Mutations in a minibinder against a Chloroflexota C_GCAxxG_C_C family protein

A surface rich in glycine and alanine offers few side chains to grip, so a binder has to fit close to the backbone while accommodating any charges nearby. This was the problem posed by a largely helical site on a C_GCAxxG_C_C family protein from Chloroflexota. All structures and binding outcomes described here were computed, and none was measured.

Target sequence: MGDLQSFKAATVLAGGVARRGETCGALLGALMGLGLASGREKMEDTGQYRQAMEPAQRIAQRFQEEIQARFDTELPGDTTLCRDLQAAIYGRGYDMNNPDDYKAFLEAGGHSDKGCPLVCGIAARVAGEELIE

Starting minibinder, 75 residues: SAFDEIGYDKDNPDEVAAVRRAERLLDEIAKTKGKPTAKDVRLLLEVLDALEGVPADRMMEFATFFLIELAKARQ

Folding the sequences together gives this model.
Amino acid sequence: MGDLQSFKAATVLAGGVARRGETCGALLGALMGLGLASGREKMEDTGQYRQAMEPAQRIAQRFQEEIQARFDTELPGDTTLCRDLQAAIYGRGYDMNNPDDYKAFLEAGGHSDKGCPLVCGIAARVAGEELIE
Amino acid sequence: SAFDEIGYDKDNPDEVAAVRRAERLLDEIAKTKGKPTAKDVRLLLEVLDALEGVPADRMMEFATFFLIELAKARQ
Repeated sequence: MGDLQSFKAATVLAGGVARRGETCGALLGALMGLGLASGREKMEDTGQYRQAMEPAQRIAQRFQEEIQARFDTELPGDTTLCRDLQAAIYGRGYDMNNPDDYKAFLEAGGHSDKGCPLVCGIAARVAGEELIE
Repeated sequence: SAFDEIGYDKDNPDEVAAVRRAERLLDEIAKTKGKPTAKDVRLLLEVLDALEGVPADRMMEFATFFLIELAKARQ
């Protein structure tokens, strides 16, 4: 059976952390997957902490780079915020906690393969490649 | 399968395709006790391609669960 506890814990990361447009939930979910493979199990294990951070940094960096390449866009700084990704992809950020904004997101193609599904696919790919090595 | 427990949409052919490809990859990795092969790399790419067809509000959950399972298979 799968790890339902980790899956359950990831629920609230959706919509950029509790639907707030913060860090992309797909990226955070991917980093949780990395953490299950490489995370430390004791607070004092600074060695394992540092070892896990190397691939985590690569995942976050590659995620941002591939978003820029795939959508032919530039992101401000090193952002991975959902609202910044949405602005680059759809022309605006959306307040996922506002029903009118969520409806607008759906109408702009929120489910299209040229929007958020592609973002999630990129996060999964860069993390999966790190995990499979 | 582990994917049945999270309740993927069995009437959505894109979700079914992604699950089937994910299950094949996880099975292949299990056969090699977590040591990936060239075939495993190709299967990973097939899973990722299929995930692009999954609706956005389902995609984050699906990708997260897949990566959790992949991490476990690699341990």

In the starting model, binder helix 4 supplied most of the interface, running from A56 beside target H111, through M60, L67 and I68, to L70 and R74 beside target L131. Each round mutated the parent sequence, meaning the best design up to that point, and was judged against it. All mutations were in the binder.

Round 1 introduced A56->L, and computed binding went down sharply. The alanine had rested against target C116 and P117, with a backbone hydrogen bond to H111. The mutant could not be placed reliably, which suggested too little room for leucine, and it was discarded.

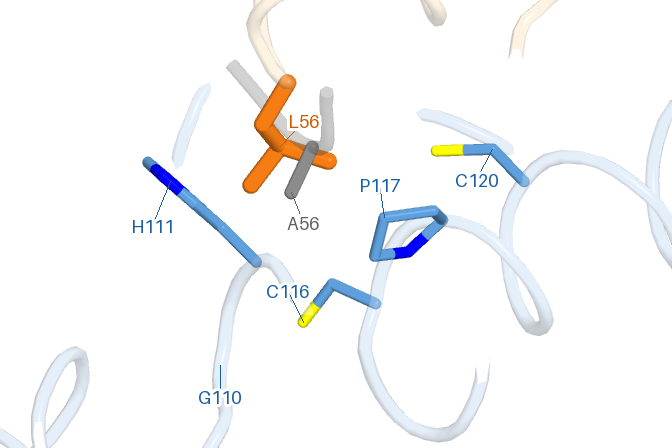
A56->L near target H111, C116 and P117, with the old side chain gray, the new one orange and target residues blue. In every panel, a dashed line is a polar contact in that particular model; a bond that most other predictions lack is treated as absent in the text.

In round 2, L70->Y ranked far lower than the parent sequence. Leucine had lain against target G128 and L131, whereas the mutant had no dependable binding geometry. A rigid, polar-tipped ring may have fitted this nonpolar patch poorly.

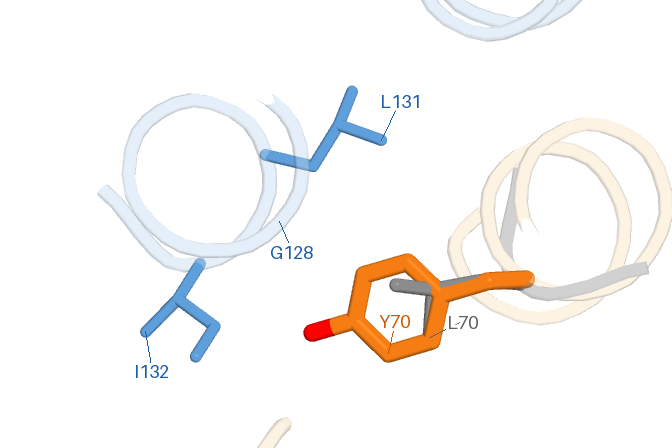
L70->Y beside target G128, L131 and I132.

Round 3 combined E52->R in helix 3 with M60->I in helix 4, and the pair underperformed in silico. E52 had only grazed target D113, while M60 had contacted target L13, G25 and A26. With the mutant's placement uncertain, the loss could not be assigned to either mutation, and the starting sequence remained the parent.

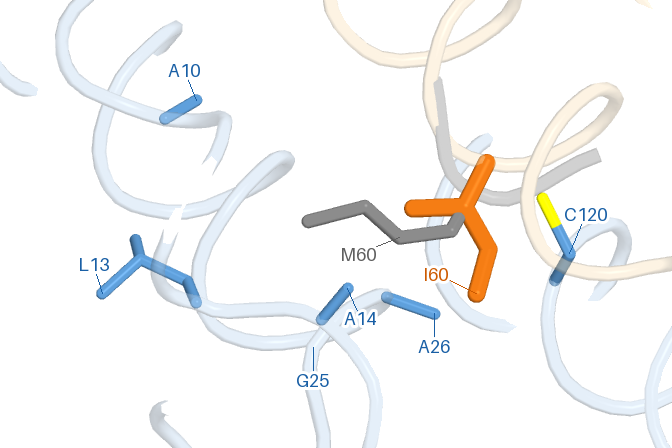
M60->I among target L13, A14, G25 and A26.

Round 4 paired L48->Q with E61->G, and the predicted effect was positive. On helix 3, L48 had scarcely reached target A124, but glutamine lay against target G121 and R125 and hydrogen-bonded to the arginine. Binder L44 also gained contact with target R125 and G128. On helix 4, glycine gave up most of E61's contact with target F7, and A56 lost its hydrogen bond to target H111. Better engagement of helix 3 plausibly outweighed these losses, although neither mutation was tested alone. Both were carried forward.

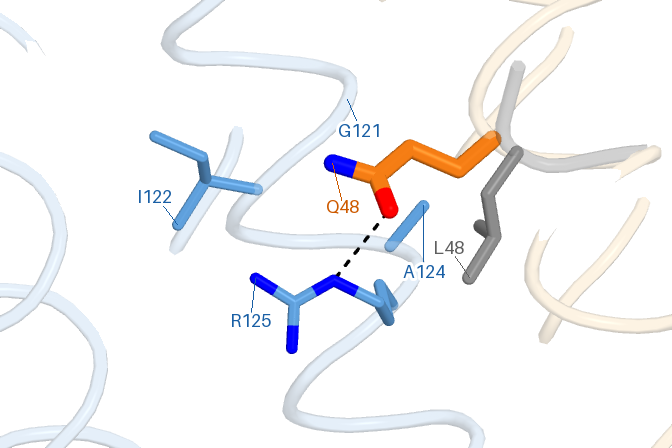
L48->Q beside target G121, I122, A124 and R125.

With P36->K in round 5, the design was expected to be a weaker binder. This loop position still touched target I132 and E133, and lysine added a salt bridge to E133, but binder L44 and L67 lost contact with target R125 and L131, respectively. Proline's rigidity may have been worth more than the ion pair, and P36 was retained.

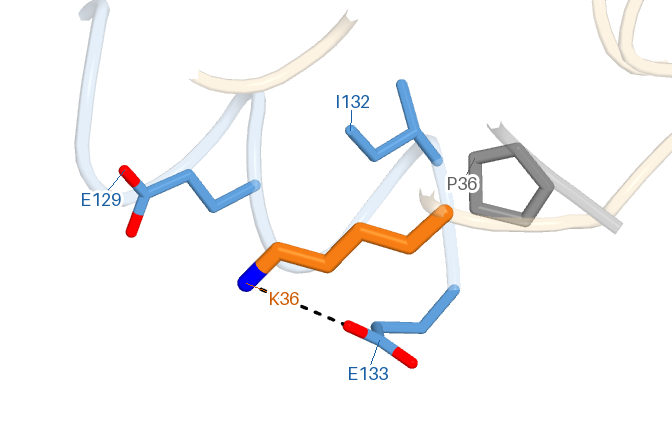
P36->K near target E129, I132 and E133.

L44->H and Q48->R, made together in round 6, ranked far lower. L44 had contacted target R125, G128 and E129, and Q48 had hydrogen-bonded to R125. No trustworthy complex emerged, so repulsion between the new arginine and target R125, or the loss of leucine's nonpolar surface, remained conjecture.

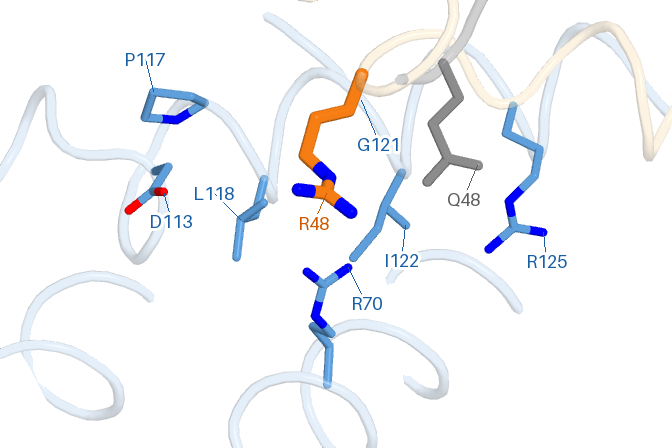
Q48->R, with the variant laid onto the earlier design's pose, near target R70, G121, I122 and R125.

Round 7 made the single mutation M59->A in helix 4, which outperformed the parent sequence in silico by a wide margin. Methionine had touched target P117 and C120, and alanine kept only C120. Meanwhile, binder Q48 reached target I122 and binder L51 reached target G121. Removing bulk probably let helix 3 settle closer, even though binder E52 now approached the like-charged target D113. This design became the parent sequence.

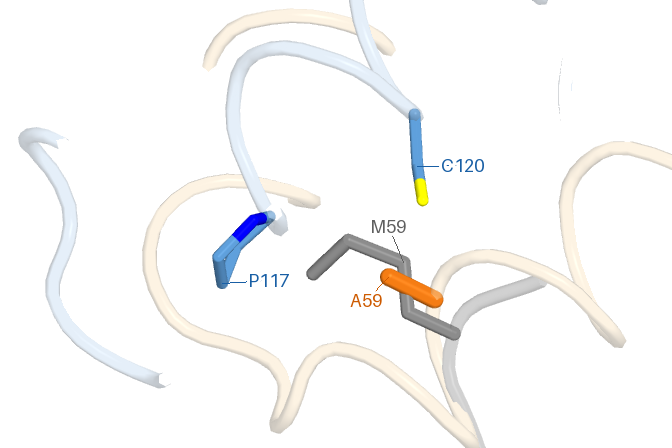
M59->A beside target P117 and C120.

In round 8, the helix 3 mutations D40->S and L44->N had a strongly negative predicted effect. Position 40 only brushed target I132 with either side chain. L44 had lain against target G128 and E129; asparagine touched G128 and I132 and hydrogen-bonded to the R125 backbone. However, binder L67 lost target L131, and binder R74 lost its hydrogen bond to target I132. The new polar contact apparently did not compensate, though the two mutations were not separated.

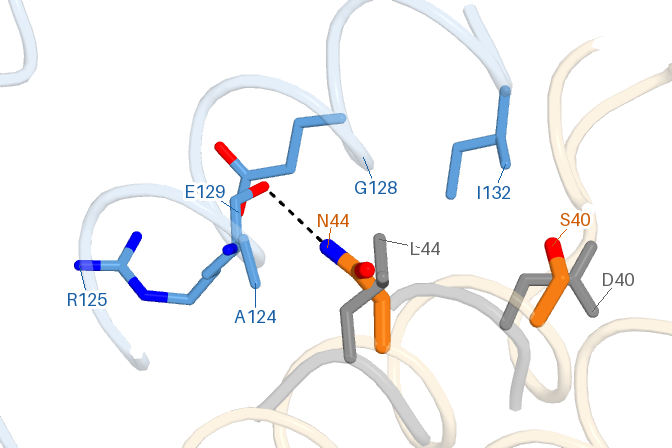
L44->N and D40->S near target R125, G128, E129 and I132.

After L25->F in round 9, computed binding was essentially unchanged. This helix 2 position had made no consistent target contact, and phenylalanine reached target I132. Other contacts shifted, including the loss of target L131 by binder L67, so gains and losses may have cancelled. The mutation was not kept.

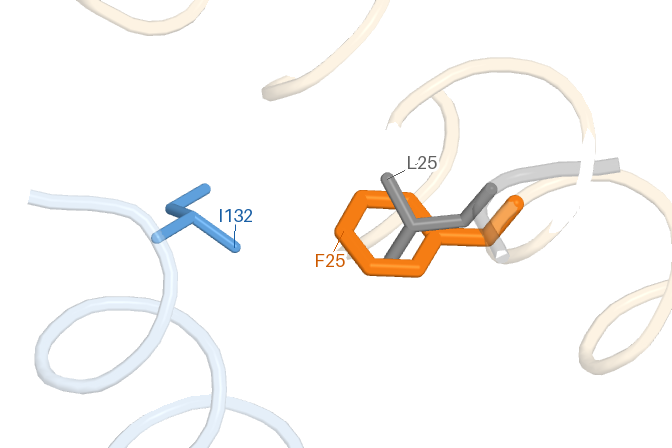
L25->F beside target I132.

Round 10 brought L67->M and I68->S into helix 4, and the design ranked lower. Methionine preserved leucine's contacts with target A30, A124 and A127, exchanging L131 for G128. Serine hydrogen-bonded to the target D3 backbone but gave up isoleucine's contacts with S6, F7 and L36. Lost nonpolar coverage was a plausible cause, although neither mutation was isolated.

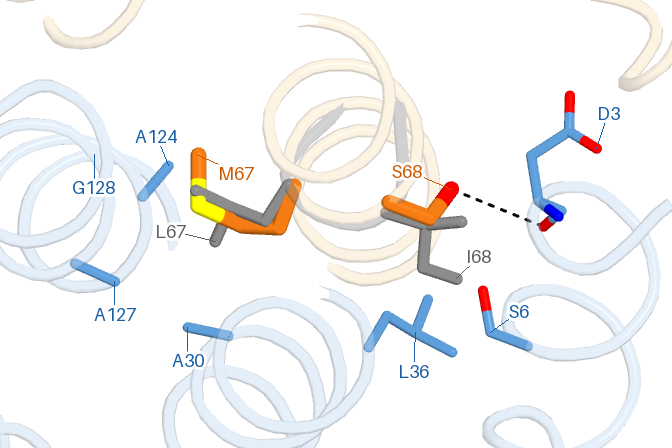
L67->M and I68->S among target D3, S6, A30, L36, A124 and A127.

L70->F, in round 11, was expected to be a much weaker binder. The ring touched target G128, L131 and I132 just as leucine had, so local contacts did not explain the result. Elsewhere, binder I29, P36 and L67 lost target I132, E133 and L131, respectively, suggesting that the larger side chain propped this end of the interface apart.

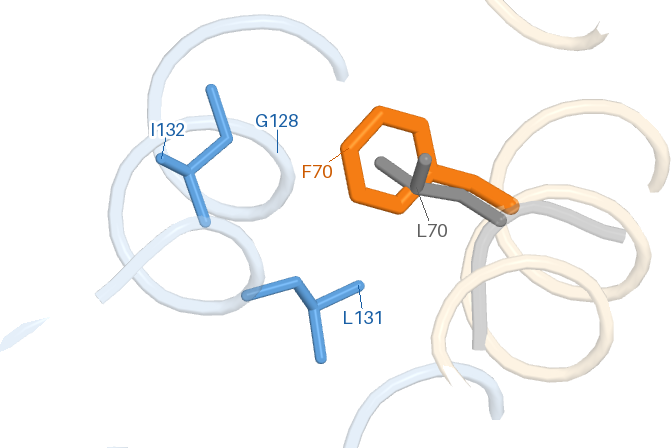
L70->F beside target G128, L131 and I132.

Round 12 combined P36->K with A59->T, and computed binding went down. Lysine again formed a salt bridge with target E133. Threonine touched target P117 as well as C120, as methionine once had, and binder Q48 lost target I122. This resembled a partial reversal of round 7, but P36->K had already ranked lower alone, so threonine's share was uncertain.

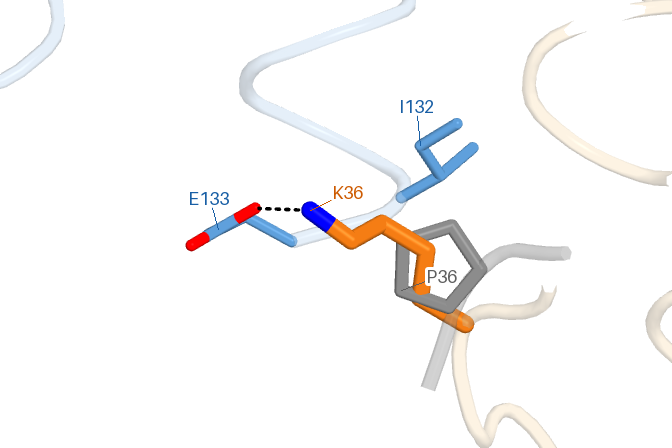
P36->K beside target I132 and E133.

In round 13, L70->Q underperformed severely in silico. Glutamine kept target L131 but lost G128 and I132, and the neighbouring contacts forfeited by phenylalanine disappeared again. Because both aromatic residues and a flexible polar one fared poorly, excess bulk could not be the whole explanation. The position seemed to need both the shape and the nonpolar character of leucine.

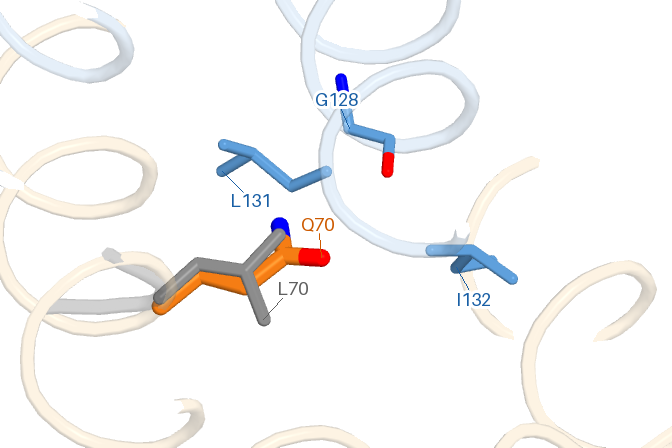
L70->Q beside target G128, L131 and I132.

Round 14 tested E52->R alone, and the design was expected to be a stronger binder. Glutamate had formed a salt bridge with target R70 but sat close to the acidic target D113. Arginine kept the contacts with target D113 and L118 and hydrogen-bonded to the D113 backbone, at the price of a like charge near R70. Suiting D113 apparently mattered more, and the mutation joined the parent sequence. This also cast suspicion on M60->I in round 3, although that round had a different parent.

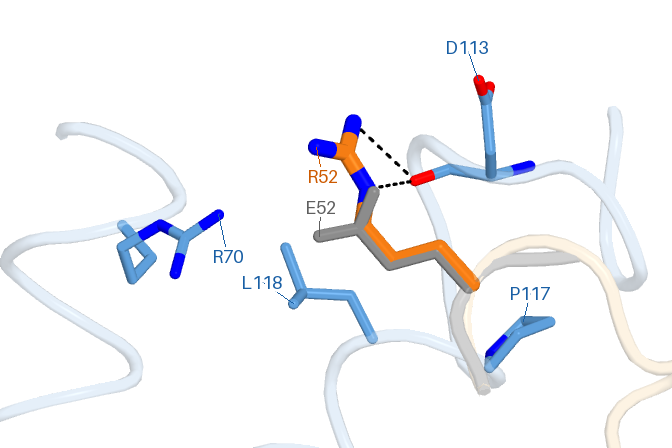
E52->R among target R70, D113, P117 and L118.

The predicted effect of F65->V in round 15 was negative. From helix 4, phenylalanine had contacted target G2 and F7, whereas valine only skimmed L4 and F7. Binder E5, I68 and E69 also lost contacts with target G2 or D3, so the ring may have helped hold the target's N-terminus against the binder.

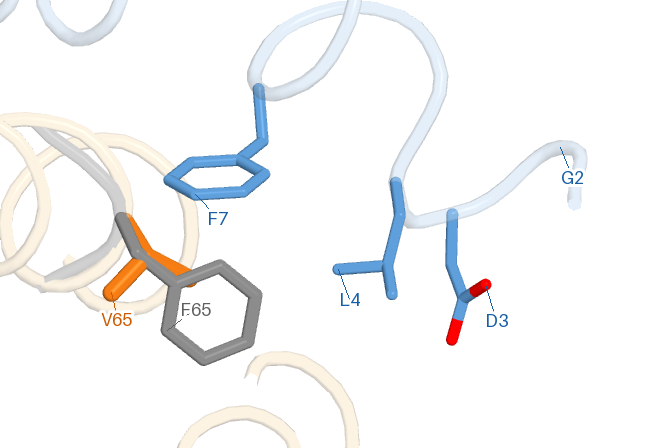
F65->V near target G2, D3, L4 and F7.

Round 16 paired L44->N with Q48->D, and the design ranked far lower. Aspartate formed salt bridges with target R70 and R125 but lost glutamine's contact with G121. Asparagine made no lasting contact where leucine had covered target G128, E129 and I132, and binder R52 traded its backbone hydrogen bond to target D113 for a salt bridge. The added ion pairs seemingly could not replace the close fit of helix 3, though the mutations' separate effects were unknown. Neither was kept.

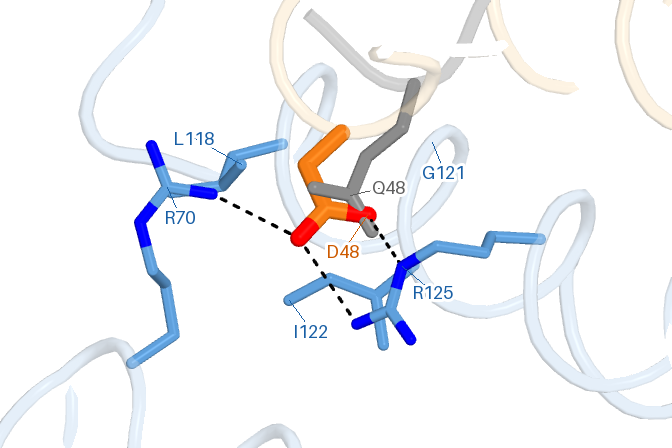
Q48->D among target R70, G121, I122 and R125.

The best design was that of round 14, carrying L48->Q, E52->R, M59->A and E61->G. It ranked far higher than the starting sequence, and its interface was predicted with confidence.

Final sequence: SAFDEIGYDKDNPDEVAAVRRAERLLDEIAKTKGKPTAKDVRLLLEVQDALRGVPADRAMGFATFFLIELAKARQ

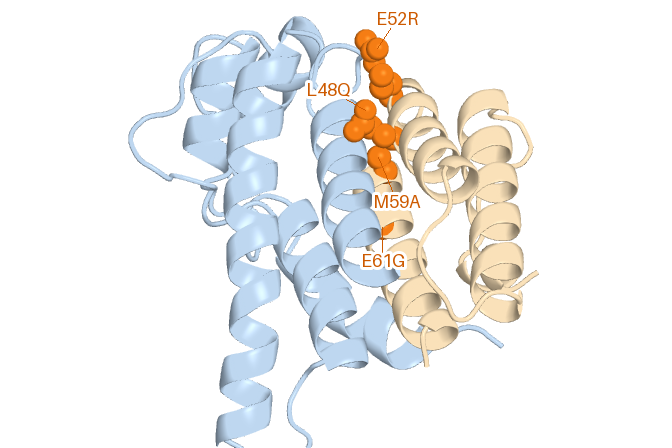
The final complex, with the target pale blue, the binder pale orange and side chains that differ from the start as orange spheres.

Overall, the predictions favored a closely fitted, mostly nonpolar helix 4 supported by helix 3. On the binder, this meant small residues at 56 and 59 near target P117 and C120, an aromatic ring at 65 against target F7, and leucine at 70 against target G128, L131 and I132. Nonpolar L44, M60, L67 and I68 also carried the modelled interface, although they were changed only in pairs. Polar side chains were favored at 52, where arginine met the target D113 backbone, and probably at 48, where glutamine met target R125. The predictions argued against bulk at 56 or 59, aromatic or polar replacements at 70, lysine in place of the loop proline at 36, and hydrogen bonds or salt bridges gained at the expense of close nonpolar contact.